Design review: a nanobody against a transcriptional regulator

The target is a transcriptional regulator, a protein of the class that controls gene expression; the chain used here may be only one domain of it.

Target sequence: MSENRVTAAFEAAREKFDSFATVCGILDISNAYAYHVMKEGEMSLPCALKMEIILEGDITWRELCPRQAAKIDVVKERMTIAL

The site is formed mostly by helices. Phe17, Ile26, Ile53 and Ile54 give it a greasy character, with Thr22, Gly25, Pro46 and Leu49 among them. Charge surrounds this: Lys16 and Lys50 are basic, while Asp18, Asp28 and Glu56, which lie in loops, are acidic.

The binder is a nanobody, a single antibody domain that makes most of its contacts through three variable loops (CDR1 to CDR3) carried on a framework.

Starting binder sequence: QVQLVESGGGLVQAGGSLRLSCAASGRTFSIILMGWFRQAPGKEREFVAAILWNSGSAYYADSVKGRFTISRDNAKNTVYLQMNSLKPEDTAVYYCAALSLNLGGPGQAGYFYWGQGTQVTVSS

A model of the two together, with the target as the first chain:
């Protein structure tokens, strides 16, 4: 039951665009890369942004690359403290 | 920031053909994909076809493969949907869509733009 948000996003996109192959084509990724990121629960930031747009915001880029989002938040917090 | 205007819809007999056009205007440099969805009365909007702007690769819903062809004219920021061998089941409002990638802050990664729609009616 603990499906990650990347897997949920690909499922939602497949429902919207008719097939998994079409989703991969629209995202400009290989099937192998898609399976890899679903397994890891983390896609690249550019891919996560495309997926969020495709899903019209139902799943956010922060949910699709949580480790990258955490790094961005740390950088932003340090810049705010230094200012 | 992108406006989409569809045209070319109308009434056609089953077995006939129709060509839809969608012109994009505004901040079109960020468009990475354009395509078509359709919605029949009382049904959910469904995917029809899409074309990647850079590569020109085209993707189709299974229900239209072999009958519909999507194409583009990058110079005019326009996509076309050639619909052949039309069936009554193809009756719907056809919506042009464009996907833009915009790195303008959180929650605004980009936009999925919709046109106003053009009616296609296929009579038996």
């Amino acid at each position: 039951m603990s499906e990650n948000r990347v897997t949920a996003a690909f499922e939602a996109a497949r429902e919207k665009f008719d097939s998994f192959a079409t989703v991969c084509g629209i995202l400009d990724i290989s099937n192998a890369y898609a399976y890899h990121v679903m397994k890891e629960g983390e896609m690249s930031l550019p891919c996560a942004l495309k997926m969020e747009i495709i899903l019209e915001g139902d799943i956010t880029w922060r949910e699709l690359c949580p480790r990258q989002a955490a790094k961005i938040d740390v950088v932003k917090e340090r810049m705010t403290i230094a200012l | 920031q992108v406006q989409l205007v569809e045209s070319g819809g109308g009434l056609v007999q089953a077995g006939g053909s129709l060509r839809l056009s969608c012109a994009a205007s505004g901040r079109t440099f960020s468009i990475i994909l354009m395509g078509w969805f359709r919605q029949a009365p009382g049904k959910e909007r469904e995917f029809v076809a899409a074309i990647l702007w850079n590569s020109g690769s085209a993707y189709y819903a299974d229900s239209v493969k072999g009958r519909f062809t999507i194409s583009r004219d990058n110079a005019k920021n326009t996509v076309y949907l050639q619909m052949n061998s039309l069936k009554p089941e193809d009756t719907a409002v056809y919506y042009c869509a464009a996907l833009s990638l915009n790195l303008g802050g959180p929650g605004q990664a980009g936009y999925f733009y919709w046109g106003q729609g053009t009616q296609v009616t296929v009579s038996s």

Residues are numbered sequentially along each chain as shown. In the starting model, the binder's Leu33 (CDR1) and Leu52 (CDR2) pack on target Ile26, and Tyr59 (CDR2) covers Thr22 and Gly25. From CDR3, Leu99 reaches Ile53 and Ile54, Leu103 and Ala109 rest on Leu49, and Phe112 spans Phe17, Ile53, Ile54 and Glu56. Framework residues Phe37, Phe47, Ala61, Asp62 and Trp114 complete the contact.

Nobody has measured binding here: the structures and the effects described all come from a prediction model. Each design below is compared with the template, meaning the best design up to that point.

1. Taken on its own, leucine 33 to tryptophan is predicted to disfavor binding. Leu33 sits in CDR1 and packs on target Ile26; Trp33 keeps that contact and adds Phe17. Elsewhere, the binder's Trp114 loses its hydrogen bond to target Glu56. The larger side chain finds more greasy surface, so the local contacts do not explain the result; its bulk may cost more than it earns. The template keeps Leu33.

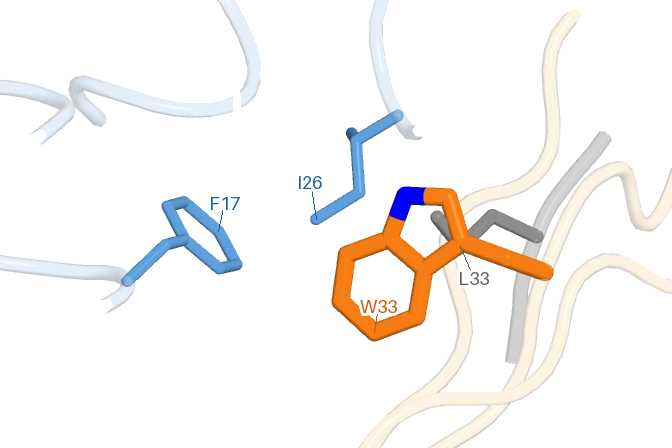
Leucine 33 to tryptophan, with the old side chain in gray, the new one in orange and target residues Phe17 and Ile26 in blue. Only one of the repeated predictions is pictured each time, with dashes for its possible hydrogen bonds; the text follows the consensus of the predictions, so the two can differ.

2. What the tyrosine 59 to leucine variant does to binding, relative to the template, is predicted to be a large reduction. Tyr59, in CDR2, lies against target Thr22 and Gly25. With leucine there, the model no longer places the binder reliably, so no new contacts can be read. Leucine is greasy but smaller and has no ring, which suggests that greasiness alone does not fill this spot. Tyr59 stays.

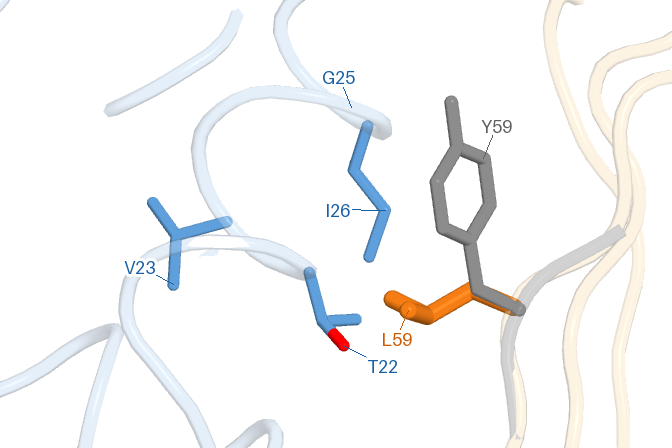
Tyrosine 59 to leucine, laid onto the earlier design's pose, with target residues Thr22, Val23, Gly25 and Ile26.

3. If the template is edited by leucine 101 to tyrosine, it is expected to bind more strongly. Leu101, in CDR3, only grazes target Leu49 and Ile53, whereas Tyr101 packs properly on Ile53. The backbone of the binder's Ala109 also gains a hydrogen bond to target Glu52. Against this, Phe37 lets go of Lys16 and Trp114 loses its contacts with Glu56. A plausible reason is that the broad aromatic ring uses a surface leucine hardly touched. Tyr101 is carried forward.

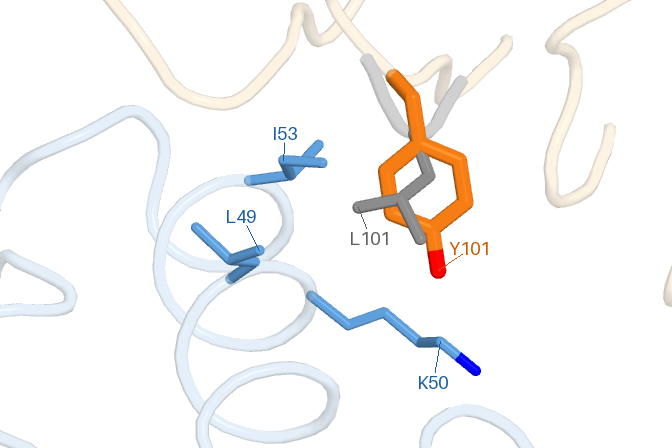
Leucine 101 to tyrosine, with target residues Leu49, Lys50 and Ile53.

4. Taken on its own, leucine 99 to methionine is predicted to favor binding. Leu99, in CDR3, packs on target Ile53 and Ile54; Met99 holds both and extends to Ile26 and Lys50. Around it, the binder's Phe37 regains Lys16 and Phe47 picks up Asp18, while Phe112 gives up Ile54. Methionine is longer and more flexible than leucine yet still greasy, which probably lets it cover more of this surface. Met99 joins Tyr101 in the template.

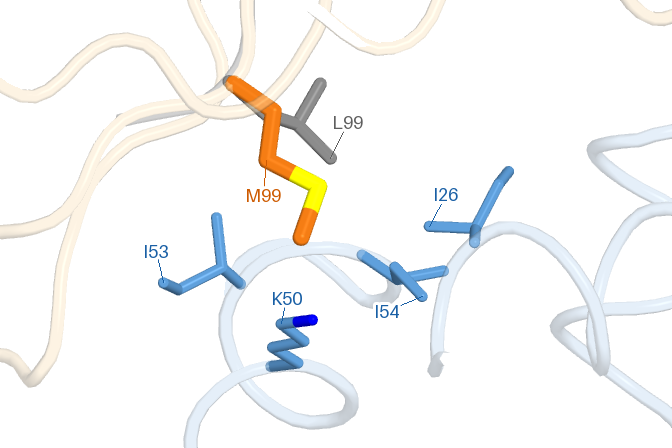
Leucine 99 to methionine, with target residues Ile26, Lys50, Ile53 and Ile54.

5. What the glycine 110 to isoleucine variant does to binding, relative to the template, is predicted to be a large reduction. Gly110, in CDR3, makes only slight contact with target Ile53. Once isoleucine replaces it, the modelled complex loses its dependable arrangement. Glycine has no side chain, so the likely problem is added bulk where there is little room for it. Gly110 stays.

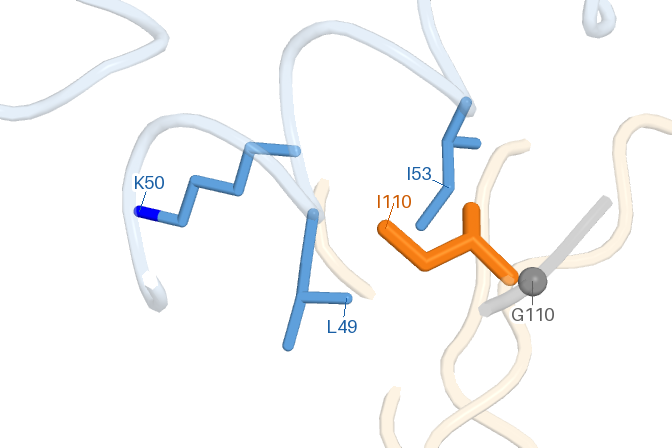
Glycine 110 to isoleucine, laid onto the earlier design's pose, with target residues Leu49, Lys50 and Ile53.

6. If the template is edited by tyrosine 59 to arginine, it is expected to bind far less strongly. Tyr59 packs on target Thr22 and Gly25; Arg59 keeps only Gly25, and the binder's Phe47 loses Asp18. Arginine is long enough to reach the surface, but it swaps a mostly greasy ring for a charged, flexible chain, which seems a poor match here. The template is unchanged.

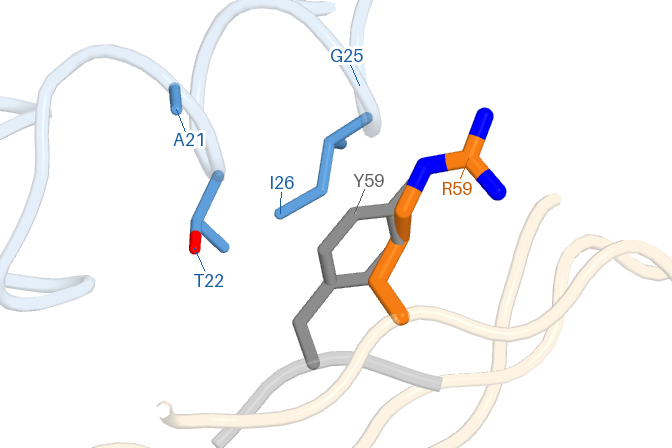
Tyrosine 59 to arginine, with target residues Ala21, Thr22, Gly25 and Ile26.

7. Taken on its own, tyrosine 59 to histidine is predicted to disfavor binding strongly. His59 still packs on target Gly25 but loses Thr22, and the binder's Met99 gives up Ile26 and Lys50. Histidine does have an aromatic ring, but a smaller and more polar one, so a ring of any kind does not appear to be enough. Tyr59 stays.

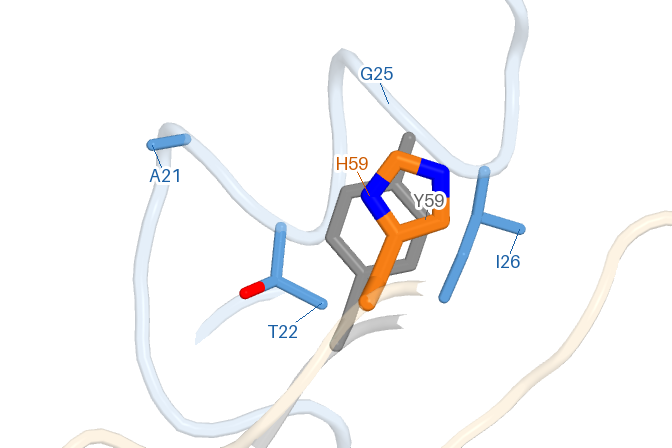
Tyrosine 59 to histidine, with target residues Ala21, Thr22, Gly25 and Ile26.

8. What the leucine 52 to phenylalanine variant does to binding, relative to the template, is predicted to be a large reduction. Leu52, in CDR2, packs on target Ile26. Phenylalanine is also greasy, yet the model cannot settle on a trustworthy position for this variant. The larger, rigid ring may simply not fit in leucine's place. Leu52 stays.

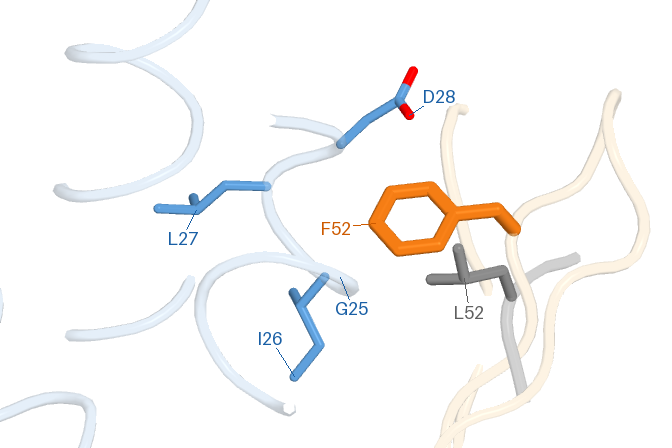
Leucine 52 to phenylalanine, with target residues Gly25, Ile26, Leu27 and Asp28.

9. If the template is edited by leucine 52 to glutamate, it is expected to bind far less strongly. The greasy contact with target Ile26 is replaced by a negative charge, and the predicted complex becomes unreliable. Target Asp28 is close to this part of the site and is also negative, so repulsion is a reasonable suspicion. Leu52 stays again.

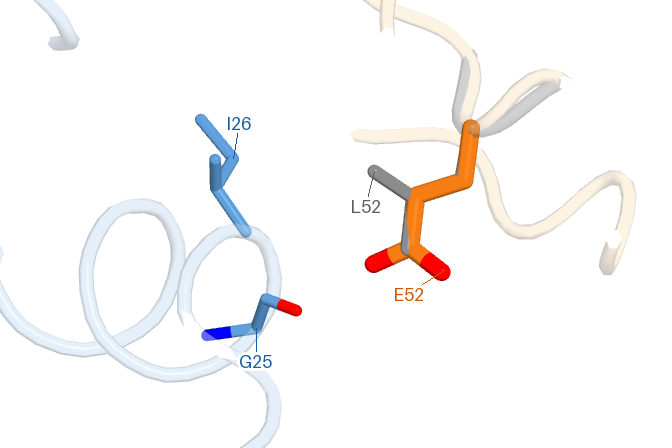
Leucine 52 to glutamate, laid onto the earlier design's pose, with target residues Gly25 and Ile26.

10. Taken on its own, tyrosine 59 to glutamine is predicted to disfavor binding strongly. Gln59 packs on target Gly25 and Ile26 but no longer on Thr22, and the whole binder shifts on the surface. Phe47 loses Asp18, and Met99 loses Ile26 and Lys50. Glutamine is polar and has no ring, so it probably cannot anchor this edge as tyrosine does. Tyr59 stays.

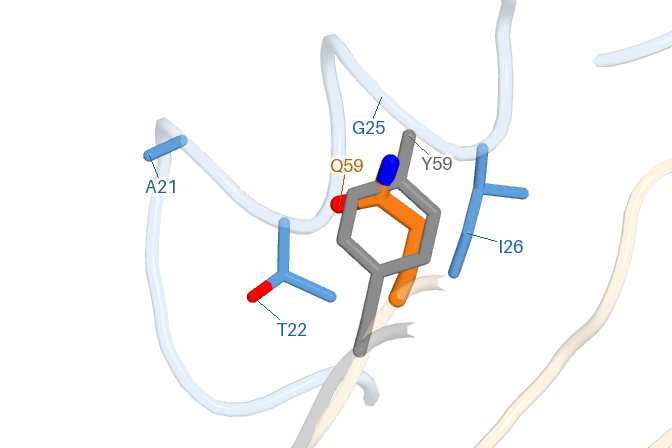
Tyrosine 59 to glutamine, with target residues Ala21, Thr22, Gly25 and Ile26.

11. What the glycine 110 to arginine variant does to binding, relative to the template, is predicted to be a large reduction. Glycine 110 barely meets target Ile53, and with arginine there the model offers no position worth trusting. Arginine and isoleucine differ greatly in chemistry but both add bulk, which is the simplest shared explanation for their results. Gly110 stays.

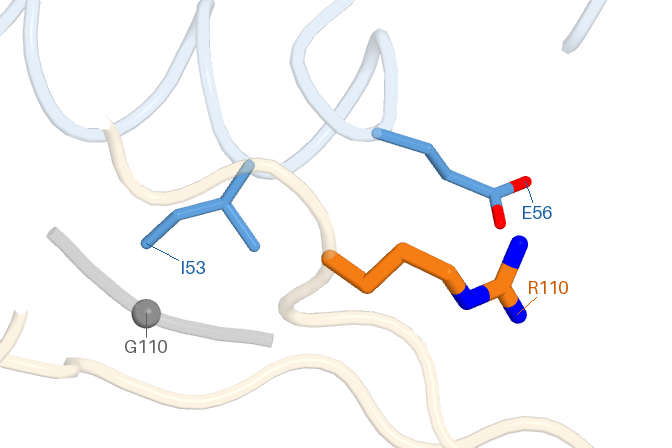
Glycine 110 to arginine, laid onto the earlier design's pose, with target residues Ile53 and Glu56.

12. If the template is edited by tyrosine 59 to phenylalanine, it is expected to bind about as strongly. Phe59 keeps target Thr22 and Gly25 and adds Ile26, while the binder's Leu52 loses its own contact with Ile26. The two side chains differ only by tyrosine's hydroxyl, so that group appears to matter little and the large ring appears to do the work. With nothing gained, the template keeps Tyr59.

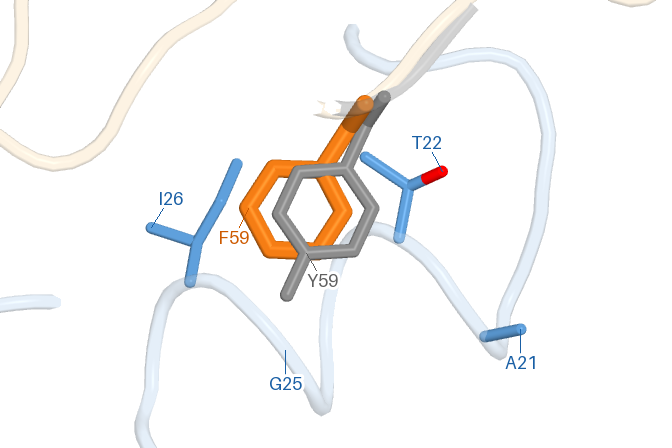
Tyrosine 59 to phenylalanine, with target residues Ala21, Thr22, Gly25 and Ile26.

13. Taken on its own, tyrosine 111 to valine is predicted to disfavor binding strongly. Residue 111, in CDR3, makes only marginal contact with target Ile53 before and after. Elsewhere the binder even gains: the Gly107 backbone forms a hydrogen bond to target Trp61, Ala109 packs on Glu52 and Trp114 on Glu56. Only Phe47's contact with Asp18 is lost. The contacts do not account for so large an effect. Tyr111 stays.

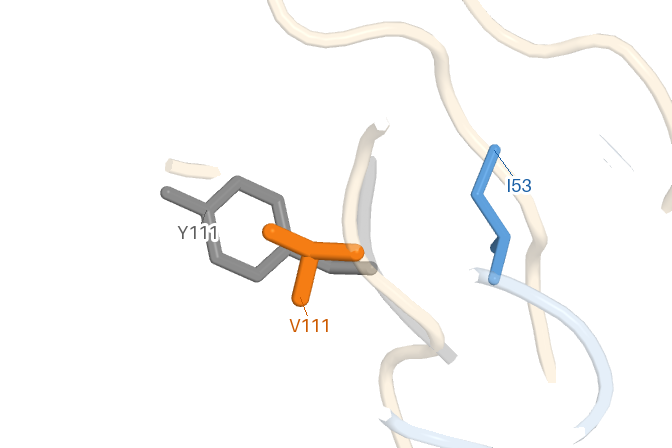
Tyrosine 111 to valine, with target residue Ile53.

14. What the double variant, leucine 52 to lysine with tyrosine 111 to lysine, does to binding, relative to the template, is predicted to be an improvement. Leu52 packed on target Ile26; the side chain of Lys52 instead hydrogen-bonds to the backbone of Gly25 and forms a salt bridge with Asp28. Lys111 still only skims Ile53. Trp114 gains Glu56, while Met99 loses Ile26 and Tyr101 loses Ile53. The opposite charges of Lys52 and Asp28 offer a likely reason, but the replacements were made together, so neither can be credited alone. Both lysines are carried forward.

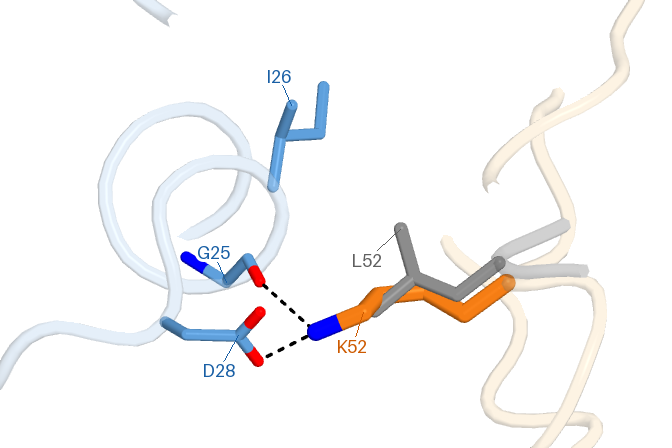
Leucine 52 to lysine, from the double variant, with target residues Gly25, Ile26 and Asp28.

15. If the template is edited by tyrosine 101 to isoleucine, it is expected to bind less strongly. Tyr101 now packs on target Lys50. Ile101 touches more, namely Leu49, Lys50 and Ile53, and the binder's Ile32 and Leu103 gain contacts with Lys50 and Leu49. Counting neighbors would therefore mislead; an aromatic ring beside Lys50 may be worth more than the extra greasy contacts. Tyr101 stays.

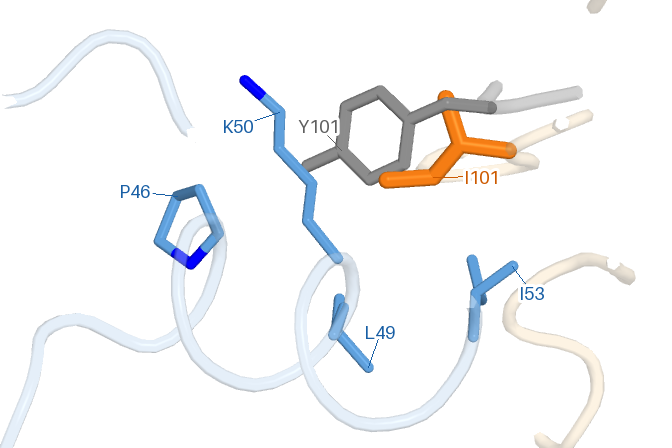
Tyrosine 101 to isoleucine, with target residues Pro46, Leu49, Lys50 and Ile53.

16. Taken on its own, phenylalanine 112 to leucine is predicted to disfavor binding strongly. Phe112, in CDR3, packs on target Lys16, Phe17, Ile53, Ile54 and Glu56, the widest reach of any binder residue. With leucine, the model loses confidence in how the partners fit together. Leucine is greasy but smaller and ringless, so it probably cannot span the same surface. Phe112 stays.

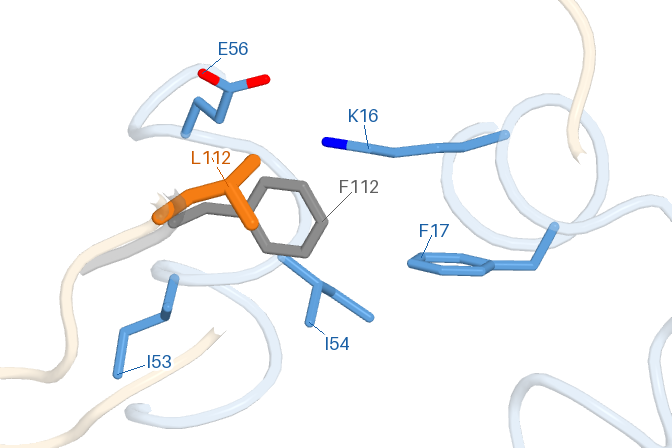
Phenylalanine 112 to leucine, laid onto the earlier design's pose, with target residues Lys16, Phe17, Ile53, Ile54 and Glu56.

17. What the double variant, tyrosine 59 to serine with phenylalanine 112 to isoleucine, does to binding, relative to the template, is predicted to be a large reduction. Tyr59 covers target Thr22 and Gly25, and Phe112 covers the broad patch from Lys16 to Glu56. No dependable arrangement remains once both change. Two large rings are lost together, which likely leaves much of the surface uncovered, though the share due to each is unknown. The template stands.

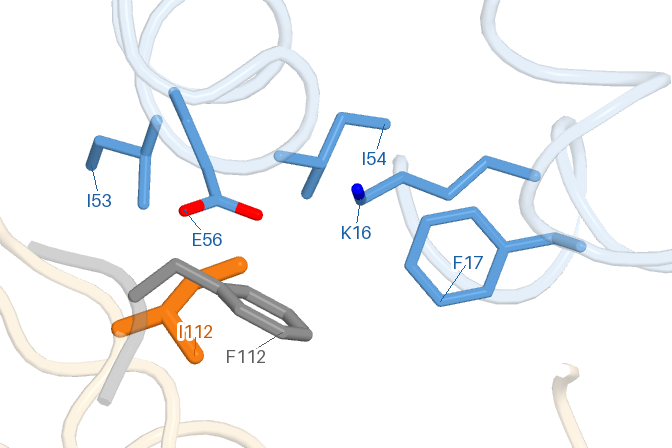
Phenylalanine 112 to isoleucine, from the double variant, with target residues Lys16, Phe17, Ile53, Ile54 and Glu56.

The best design overall is therefore the template from design 14, carrying Met99, Tyr101, Lys52 and Lys111. It is predicted to bind far more strongly than the starting binder, and its modelled interface is a confident one.

Final binder sequence: QVQLVESGGGLVQAGGSLRLSCAASGRTFSIILMGWFRQAPGKEREFVAAIKWNSGSAYYADSVKGRFTISRDNAKNTVYLQMNSLKPEDTAVYYCAAMSYNLGGPGQAGKFYWGQGTQVTVSS

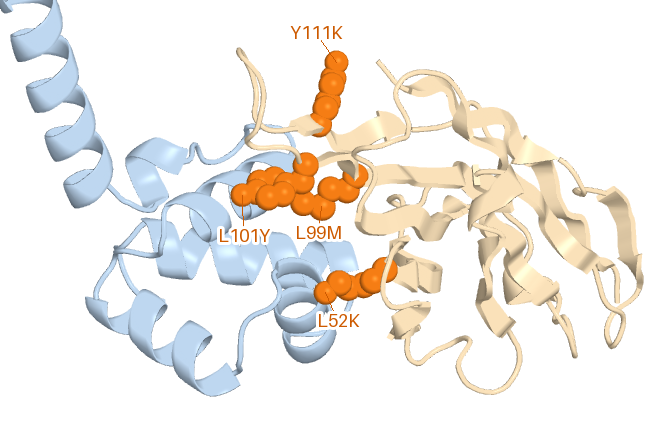
The whole final complex, with the target in pale blue, the binder in pale orange and the side chains that differ from the start as orange spheres.

What this target wants from a binder, as far as the predictions go, is large rings at two anchor points. Position 59, against Thr22 and Gly25, favors tyrosine or phenylalanine; leucine, arginine, histidine and glutamine all fare far worse. Position 112, across Phe17, Ile53 and Ile54, favors phenylalanine; leucine fares far worse, and isoleucine does too, though only alongside a change at 59.

Between these anchors, the predictions favor a long, flexible, greasy side chain at 99, where methionine improves on leucine, and tyrosine at 101, where both leucine and isoleucine are weaker. At 52, near Gly25 and Asp28, lysine looks promising, while phenylalanine and glutamate are best avoided. Its benefit is not separated from that of lysine 111, and the role of position 111 remains unclear, since valine there is harmful for no visible reason.

The predictions also favor leaving glycine at 110, where both larger side chains do badly, and leucine at 33, where tryptophan does worse despite touching more. Asp62 deserves a later look: its backbone hydrogen-bonds to Asp18, but the two negative charges sit close together, and no replacement there has been tried.